# A helical minibinder against bacterial 8-oxo-dGTP diphosphatase

Target, a bacterial 8-oxo-dGTP diphosphatase: MQKQQVDVVAGVICKEDKILICRRKAGKQQAGLWEFPGGKIEKGESHQEALKREIQEELQINILPQEYITKVVHEYAHAVIVLWVYKAAYLEGSITPTDHDKTLWISAEELNKFELAPADQPVVPFLI

Starting binder, 63 residues: QKPSPAKQLWDLIDRFWREHGSISKKAIKTLREIFKEIRQSKDEKEKEALLKKGEEFLKELAQ

The two are predicted to dock like this:
């Protein structure tokens, strides 16, 4: 296998019956598209540790990882992205985004009203 | 400088999660309500009492 595999976590963060979606800001790849927030898993981290860290860094909130949902594999010209998706529970903090220009708490049924990034779209059937 | 009551409660919850591997959804709902009360309070003594309430709740869960 010649392409590098990059492991990424994403969180479907829940508060009550709502889930958090985040819009990528200008200057980022796929700007203006909505996503479930997350990031690259670092050496020596579990998926759960990576998710807690990435969410704290990007949104400055405290969450607890919960059940695994699914894996999405997406092949680019130079890398294979493996997205590991988990539910997570919001506990505390005011959302203060560093990489997103908008965040919303929505019901899962409202997801079809938003343009999600391609890698996030396969997650939707697991949430309805 | 001393961490806020909310920060202290989060640290206790994080330690509990690392030690026990999970916290039930029902317990999370209770903890979230305690955080909401801490956030809404303007009285430092009340915030400290809420922190202690959270700590005692975690001890009950460990049993």
């Amino acid at each position: 296998m010649q392409k590098q595999q990059v492991d990424v976590v994403a969180g479907v963060i829940c508060k009550e019956d709502k889930i958090l979606i985040c819009r990528r800001k200008a200057g980022k790849q796929q700007a203006g598209l909505w996503e479930f927030p997350g990031g690259k898993i670092e050496k020596g981290e579990s998926h759960q540790e990576a998710l807690k860290r990435e969410i704290q860094e990007e949104l400055q909130i405290n969450i607890l990882p919960q059940e695994y949902i699914t894996k999405v594999v997406h092949e680019y010209a130079h890398a294979v992205i493996v997205l590991w998706v988990y539910k997570a529970a919001y506990l505390e903090g005011s959302i203060t985004p560093t990489d997103h220009d908008k965040t919303l708490w929505i019901s899962a049924e409202e997801l079809n009203k938003f343009e999600l990034a391609p890698a996030d779209q396969p997650v939707v059937p697991f949430l309805i | 400088q001393k961490p806020s009551p909310a920060k202290q409660l989060w640290d206790l919850i994080d330690r509990f999660w690392r030690e026990h591997g999970s916290i039930s959804k029902k317990a999370i709902k209770t903890l979230r309500e305690i955080f909401k009360e801490i956030r809404q309070s303007k009285d430092e003594k009340e915030k400290e009492a809420l922190l202690k309430k959270g700590e005692e709740f975690l001890k009950e869960l460990a049993q």

The target site has a hydrophobic centre formed by the strand residues Leu64, Ala89 and Leu91. On one side lies a target helix bearing Gln48, Glu49 and Lys52, and on another an acidic edge with Glu16 and Glu92. The binder's first helix presents Trp10, Ile13, Asp14, Trp17 and Arg18, its second presents Lys25, Ile28, Arg32 and Phe35, and Ile23 sits in the loop between them.

All structures here are computed rather than measured, as is every verdict on whether a mutation helps, harms or preserves binding. Each mutant is made from and compared with the parent, the best design up to that point.

## The hydrophobic centre and the first helix

The first mutant combines Trp17→Met, Ile23→Gln and Ile28→Tyr, and is a far poorer predicted binder. In the parent, these side chains converge on target Leu64, with Trp17 also reaching the target helix and Ile28 touching target Ala89. The mutant cannot be placed reliably on the target. Disruption of the nonpolar cover over Leu64 is a plausible cause, and the starting design remains the parent.

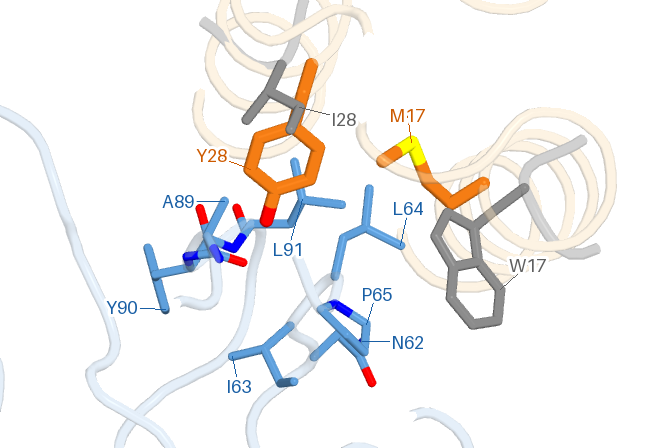
Ile28→Tyr and Trp17→Met laid onto the parent's pose near target Leu64, Ala89 and Leu91, with old side chains gray, new ones orange and target residues blue. Dashes in these pictures mark polar contacts in a single prediction; the text counts only contacts that most of the models share.

With Trp10→Ser and Lys29→Arg, the design is more likely to bind, by the model. The bulky Trp10 lies against target Lys52, Asn62, Leu64 and Leu91, whereas the small serine hydrogen-bonds to Lys52 and Asn62. On the second helix, Lys29 has no steady partner, but arginine forms a salt bridge with target Glu16. Either new polar interaction could account for the gain, and both mutations are carried forward.

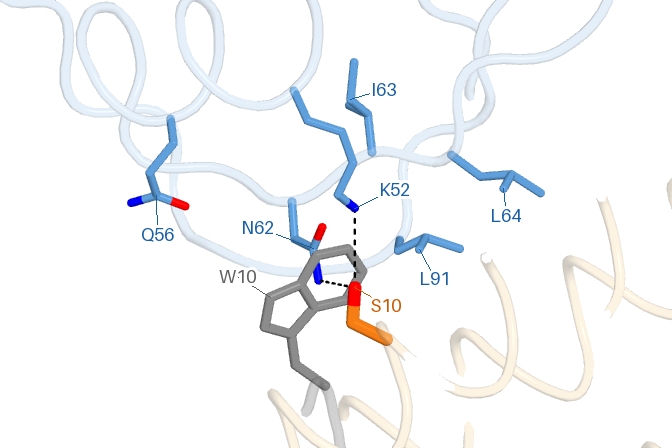
Trp10→Ser beside target Lys52, Asn62, Leu64 and Leu91.

Ser4→Pro and Ala6→Val together give a better predicted binder, which becomes the parent. Position 4, in the loop before the first helix, makes no lasting target contact with either residue, and position 6 only grazes target Glu92 before and after. The contacts do not explain the improvement.

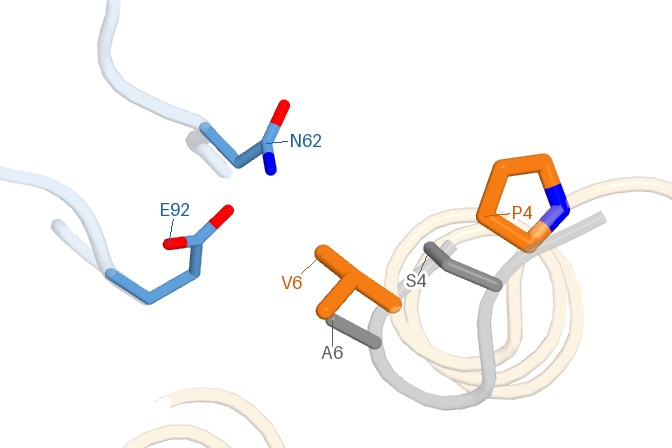
Ala6→Val and Ser4→Pro, with target Asn62 and Glu92.

## The salt bridges flanking the centre

The mutant carrying Asp14→Trp and Arg32→Tyr is much less likely to bind, by the model. In the parent, Asp14 pairs with target Lys52, while Arg32 pairs with target Glu16, hydrogen-bonds to the backbone of target Tyr90 and rests against Tyr90 and Leu91. Neutral rings cannot form these salt bridges and may be hard to accommodate. No dependable pose emerges, and the parent is kept.

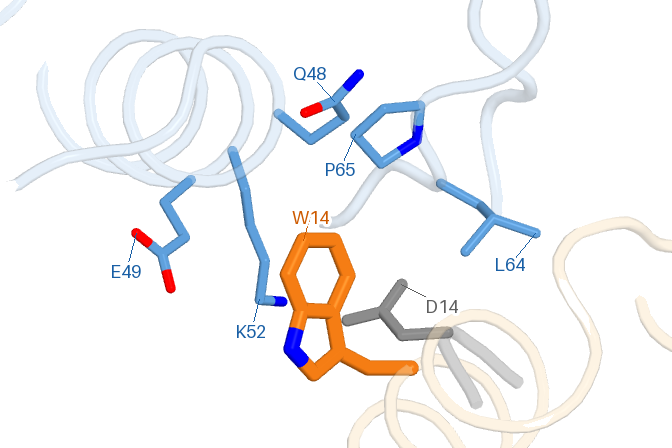
Asp14→Trp beside target Gln48, Glu49, Lys52 and Leu64.

Asp14→Arg, Trp17→His and Lys25→His yield a far poorer predicted binder, with no trustworthy placement. Arginine would set a positive charge beside target Lys52, and histidine offers less surface than Trp17, which now spreads over target Leu64, Gln66 and Glu67. The mutant also gives up Lys25, which in this parent pairs with the target's Asp17. Any of these could contribute, and none is retained.

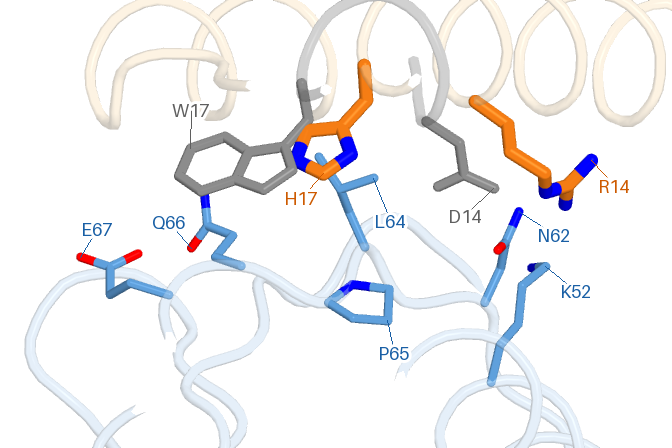
Trp17→His and Asp14→Arg near target Lys52, Leu64, Gln66 and Glu67.

Combining Trp17→Leu, Ile28→Tyr and Arg32→Met makes binding much less likely in the model, so the parent stands. The mutations remove the ring over target Leu64, enlarge the side chain facing target Ala89 and take a charged partner from target Glu16. Without a reliable modelled complex, their separate effects are unclear.

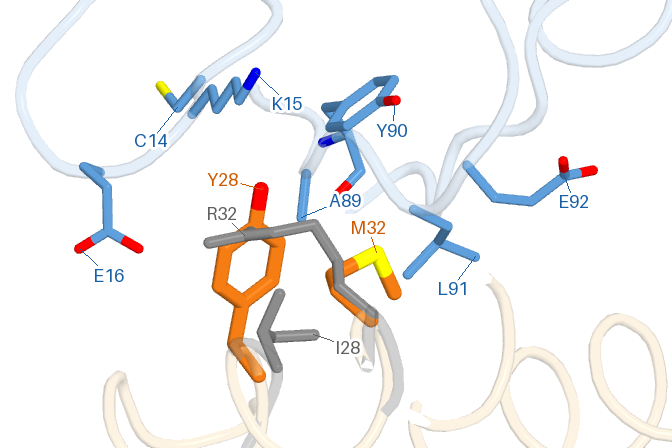
Arg32→Met and Ile28→Tyr laid onto the parent's pose near target Glu16, Ala89, Tyr90 and Leu91.

Ile13→Val with Arg32→Met leaves predicted binding about the same, and the parent is unchanged. Valine preserves the contacts of Ile13 with target Leu64 and Leu91. Methionine loses the polar links to target Glu16 and Tyr90, and lies against target Ala89 and Leu91. The pose shifts, bringing binder Lys7 and Ser10 against target Glu92. Arg32 thus appears replaceable in this setting, which suggests that positions 17 and 28 matter more in the preceding mutant.

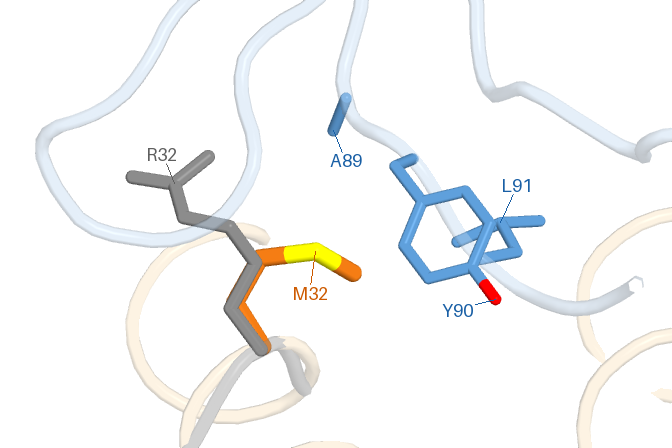
Arg32→Met near target Ala89, Tyr90 and Leu91, with the parent laid onto the new pose.

## The strand surface from target Gln66 to Glu92

Ser10→Glu and Phe35→Ile produce a much poorer predicted binder and are not kept. Glutamate loses the serine's hydrogen bond to target Lys52 and sits close to target Glu92, where like charges probably repel. Isoleucine still meets target Leu91 and Glu92, as Phe35 does, but the loss of the flat ring may add to the cost.

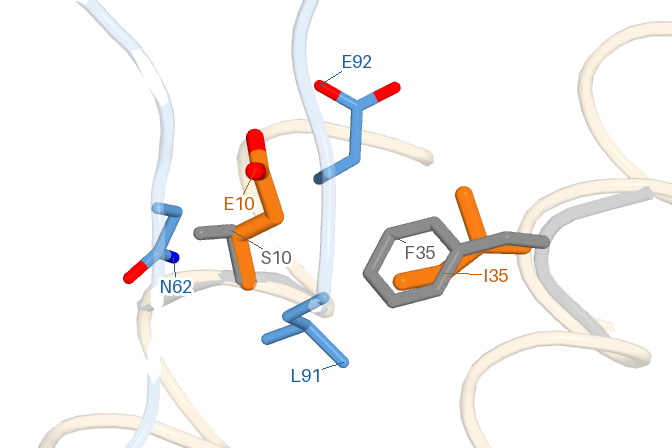
Ser10→Glu and Phe35→Ile near target Asn62, Leu91 and Glu92, with the parent laid onto the new pose.

A mutant with Ile23→Val, Ile28→Leu and Phe35→Tyr is, by the model, far less likely to bind. Valine makes firmer contact with target Leu64, and tyrosine keeps the partners of Phe35. Leucine, however, only brushes target Ala89 and its surroundings, and binder Ile13 loses contact with target Leu64 and Leu91. Even conservative changes seem able, in combination, to loosen the central packing. The parent stays.

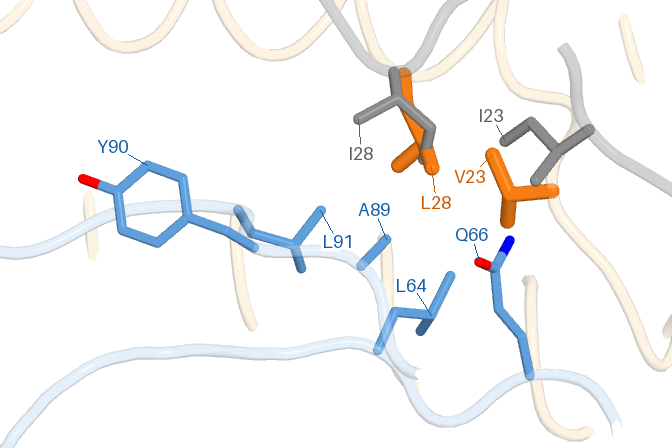
Ile28→Leu and Ile23→Val beside target Leu64, Gln66, Ala89 and Leu91.

Lys25→Thr, Arg29→Lys and Phe35→Leu make a poorer predicted binder, which is set aside. The salt bridge from position 25 to target Asp17 disappears, as does that from position 29 to target Glu16, although lysine keeps the positive charge. Leucine remains against target Leu91 and Glu92. The lost ion pairs offer one explanation, and the smaller side chain at 35 another.

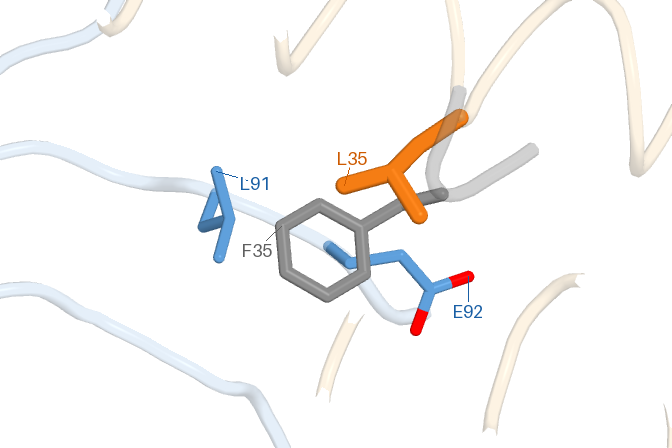
Phe35→Leu beside target Leu91 and Glu92.

After Lys25→Tyr and Phe35→Gln, the model rates binding as much less likely. Tyrosine trades the salt bridge with target Asp17 for contact with target Gln66 and Ala89 and a hydrogen bond to target Glu67. The polar glutamine scarcely reaches target Leu91 and Glu92. The new contacts apparently fail to offset these losses, and neither mutation is kept.

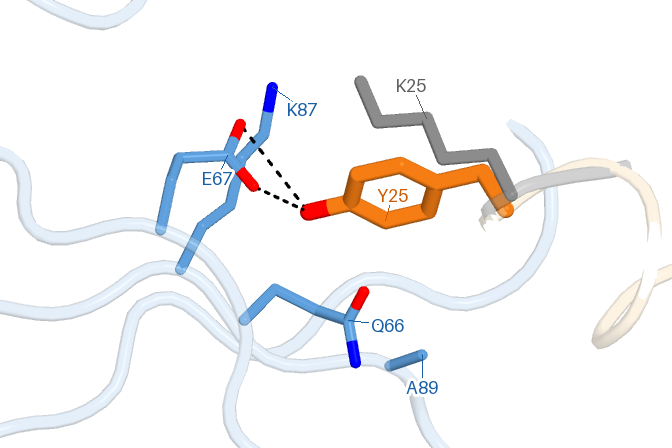
Lys25→Tyr near target Gln66, Glu67, Lys87 and Ala89, with the parent laid onto the new pose.

Pairing Ile13→Leu with Arg32→Trp gives a far poorer predicted binder that has no well-defined pose. Leucine changes the branching of a side chain seated on target Leu64 and Leu91. Tryptophan puts a rigid, neutral ring where flexible arginine reaches target Glu16 and the Tyr90 backbone. A shape mismatch at either position is possible, and the parent is retained.

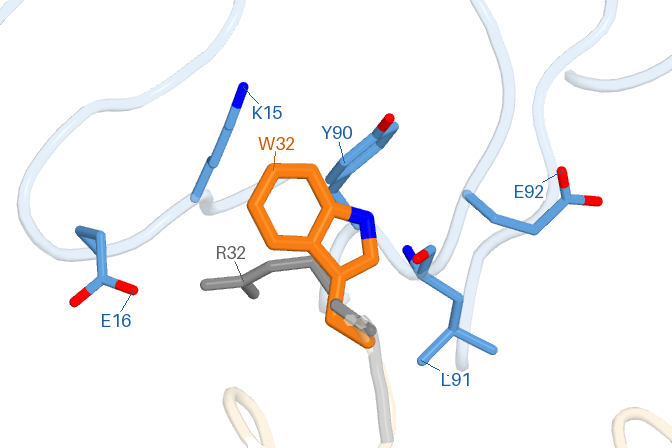
Arg32→Trp laid onto the parent's pose near target Glu16, Tyr90 and Leu91.

## The target helix and the acidic edge

Asp14→Phe, Trp17→Tyr and His20→Gln give a better predicted binder, and all pass into the new parent. Phenylalanine gives up the aspartate's salt bridge but spreads across target Gln48, Glu49, Lys52, Leu64 and Pro65, where helix meets strand. Binder Asp11 takes over the pairing with Lys52, and binder Arg18 pairs with Glu49, while the bridge from Lys25 to target Asp17 is lost.

Tyr17 keeps a ring on target Leu64 and Gln66, and position 20 has no steady contact before or after. The likely benefit is broader packing with Lys52 still paired, since even charged side chains offer nonpolar stems to a ring. No single mutation can be given the credit.

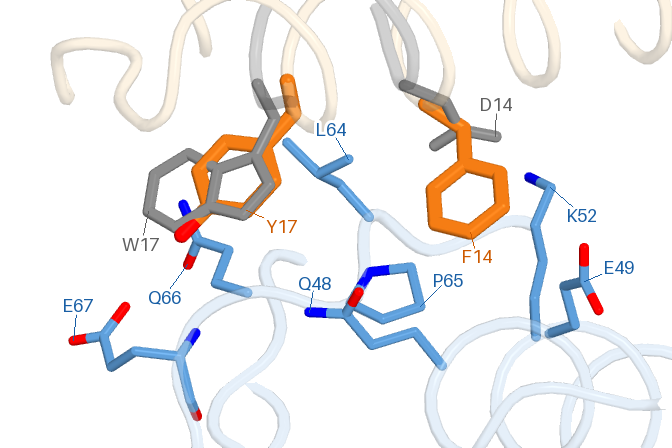
Asp14→Phe and Trp17→Tyr beside target Gln48, Glu49, Lys52, Leu64 and Gln66.

With Tyr17→Val and Arg39→Tyr, the design is far less likely to bind, by the model, and is discarded. Valine is probably too short to replace the ring on target Leu64 and Gln66, and tyrosine cannot reproduce the salt bridge between binder Arg39 and target Glu92. The mutant's position on the target is too uncertain to reveal new contacts.

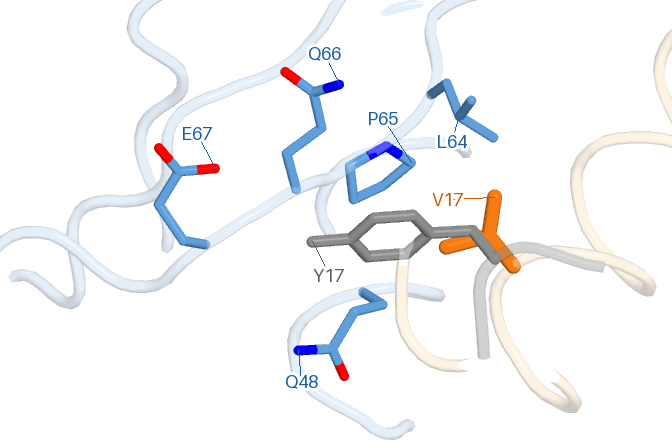
Tyr17→Val near target Leu64, Pro65 and Gln66.

The Phe14→Thr and Arg29→Tyr mutant is a poorer predicted binder, leaving the parent in place. Threonine hydrogen-bonds to target Lys52 but lacks the ring's broad contact, and the salt bridges from binder Asp11 and Arg18 to the target helix vanish. Tyrosine merely skims target Glu16, the arginine's former partner. Losses on either flank could explain the decline.

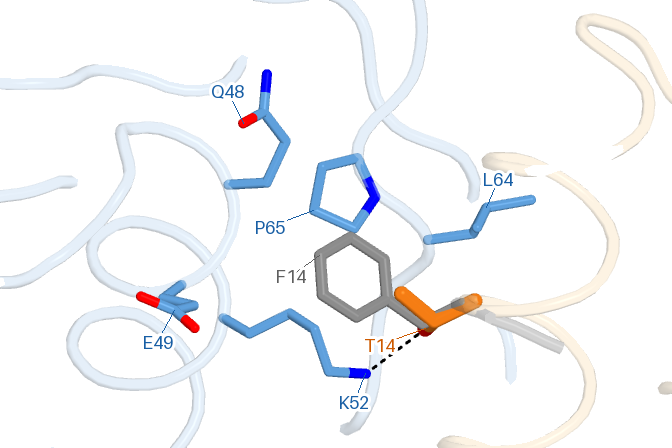
Phe14→Thr beside target Gln48, Glu49, Lys52 and Leu64.

Ile13→Tyr, Tyr17→Lys and Arg32→His leave the design much less likely to bind, by the model, and are not adopted. They add bulk against target Leu64 and Leu91, replace the neighbouring ring with a charge, and shorten the side chain that reaches target Glu16 and Tyr90. No credible pose is found, so the cause cannot be narrowed further.

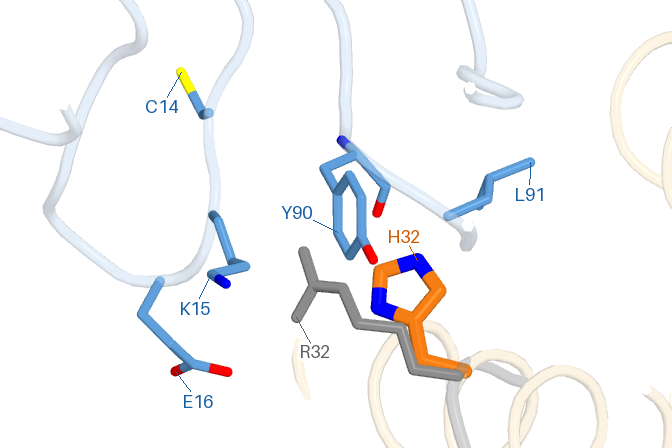
Arg32→His laid onto the parent's pose near target Glu16, Tyr90 and Leu91.

## The whole interface

The best design carries Ser4→Pro, Ala6→Val, Trp10→Ser, Asp14→Phe, Trp17→Tyr, His20→Gln and Lys29→Arg. It is a far better predicted binder than the starting design, and its interface is modelled with confidence.

Final sequence: QKPPPVKQLSDLIFRFYREQGSISKKAIRTLREIFKEIRQSKDEKEKEALLKKGEEFLKELAQ

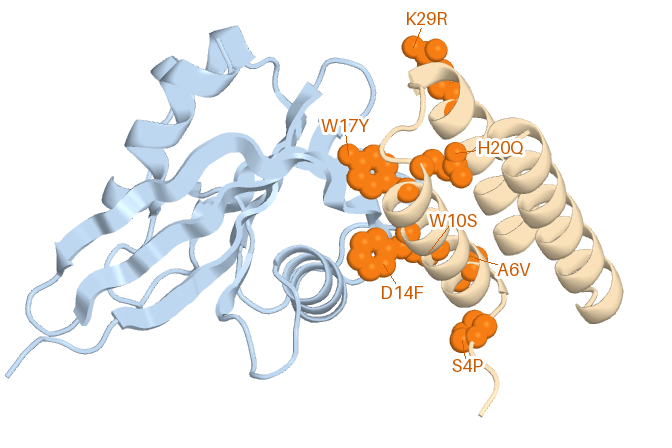
The final complex, with the target pale blue, the binder pale orange and side chains that differ from the start shown as orange spheres.

The predictions favor a hydrophobic cover over target Leu64 and Leu91, supplied by binder Ile13, Phe14, Tyr17 and Phe35. Position 13 suits isoleucine or perhaps valine, position 14 a phenyl ring reaching the target helix, and position 17 tyrosine or tryptophan. Phe35 and the nearby Ile28 are best preserved, since every mutant that alters either is a poorer predicted binder.

Around this centre, they favor complementary polar groups: a small hydrogen-bonding residue at binder position 10, Asp11 opposite target Lys52, and arginines at 18, 29, 32 and 39 facing target Glu49, Glu16 and Glu92. Methionine at 32 is tolerated alongside Val13.

They disfavor a negative charge at binder position 10, tryptophan or arginine at 14, smaller or non-aromatic residues at 17, and rings at 13, 28 or 32. Because every mutant carries several mutations, each of these preferences is an inference from combined changes.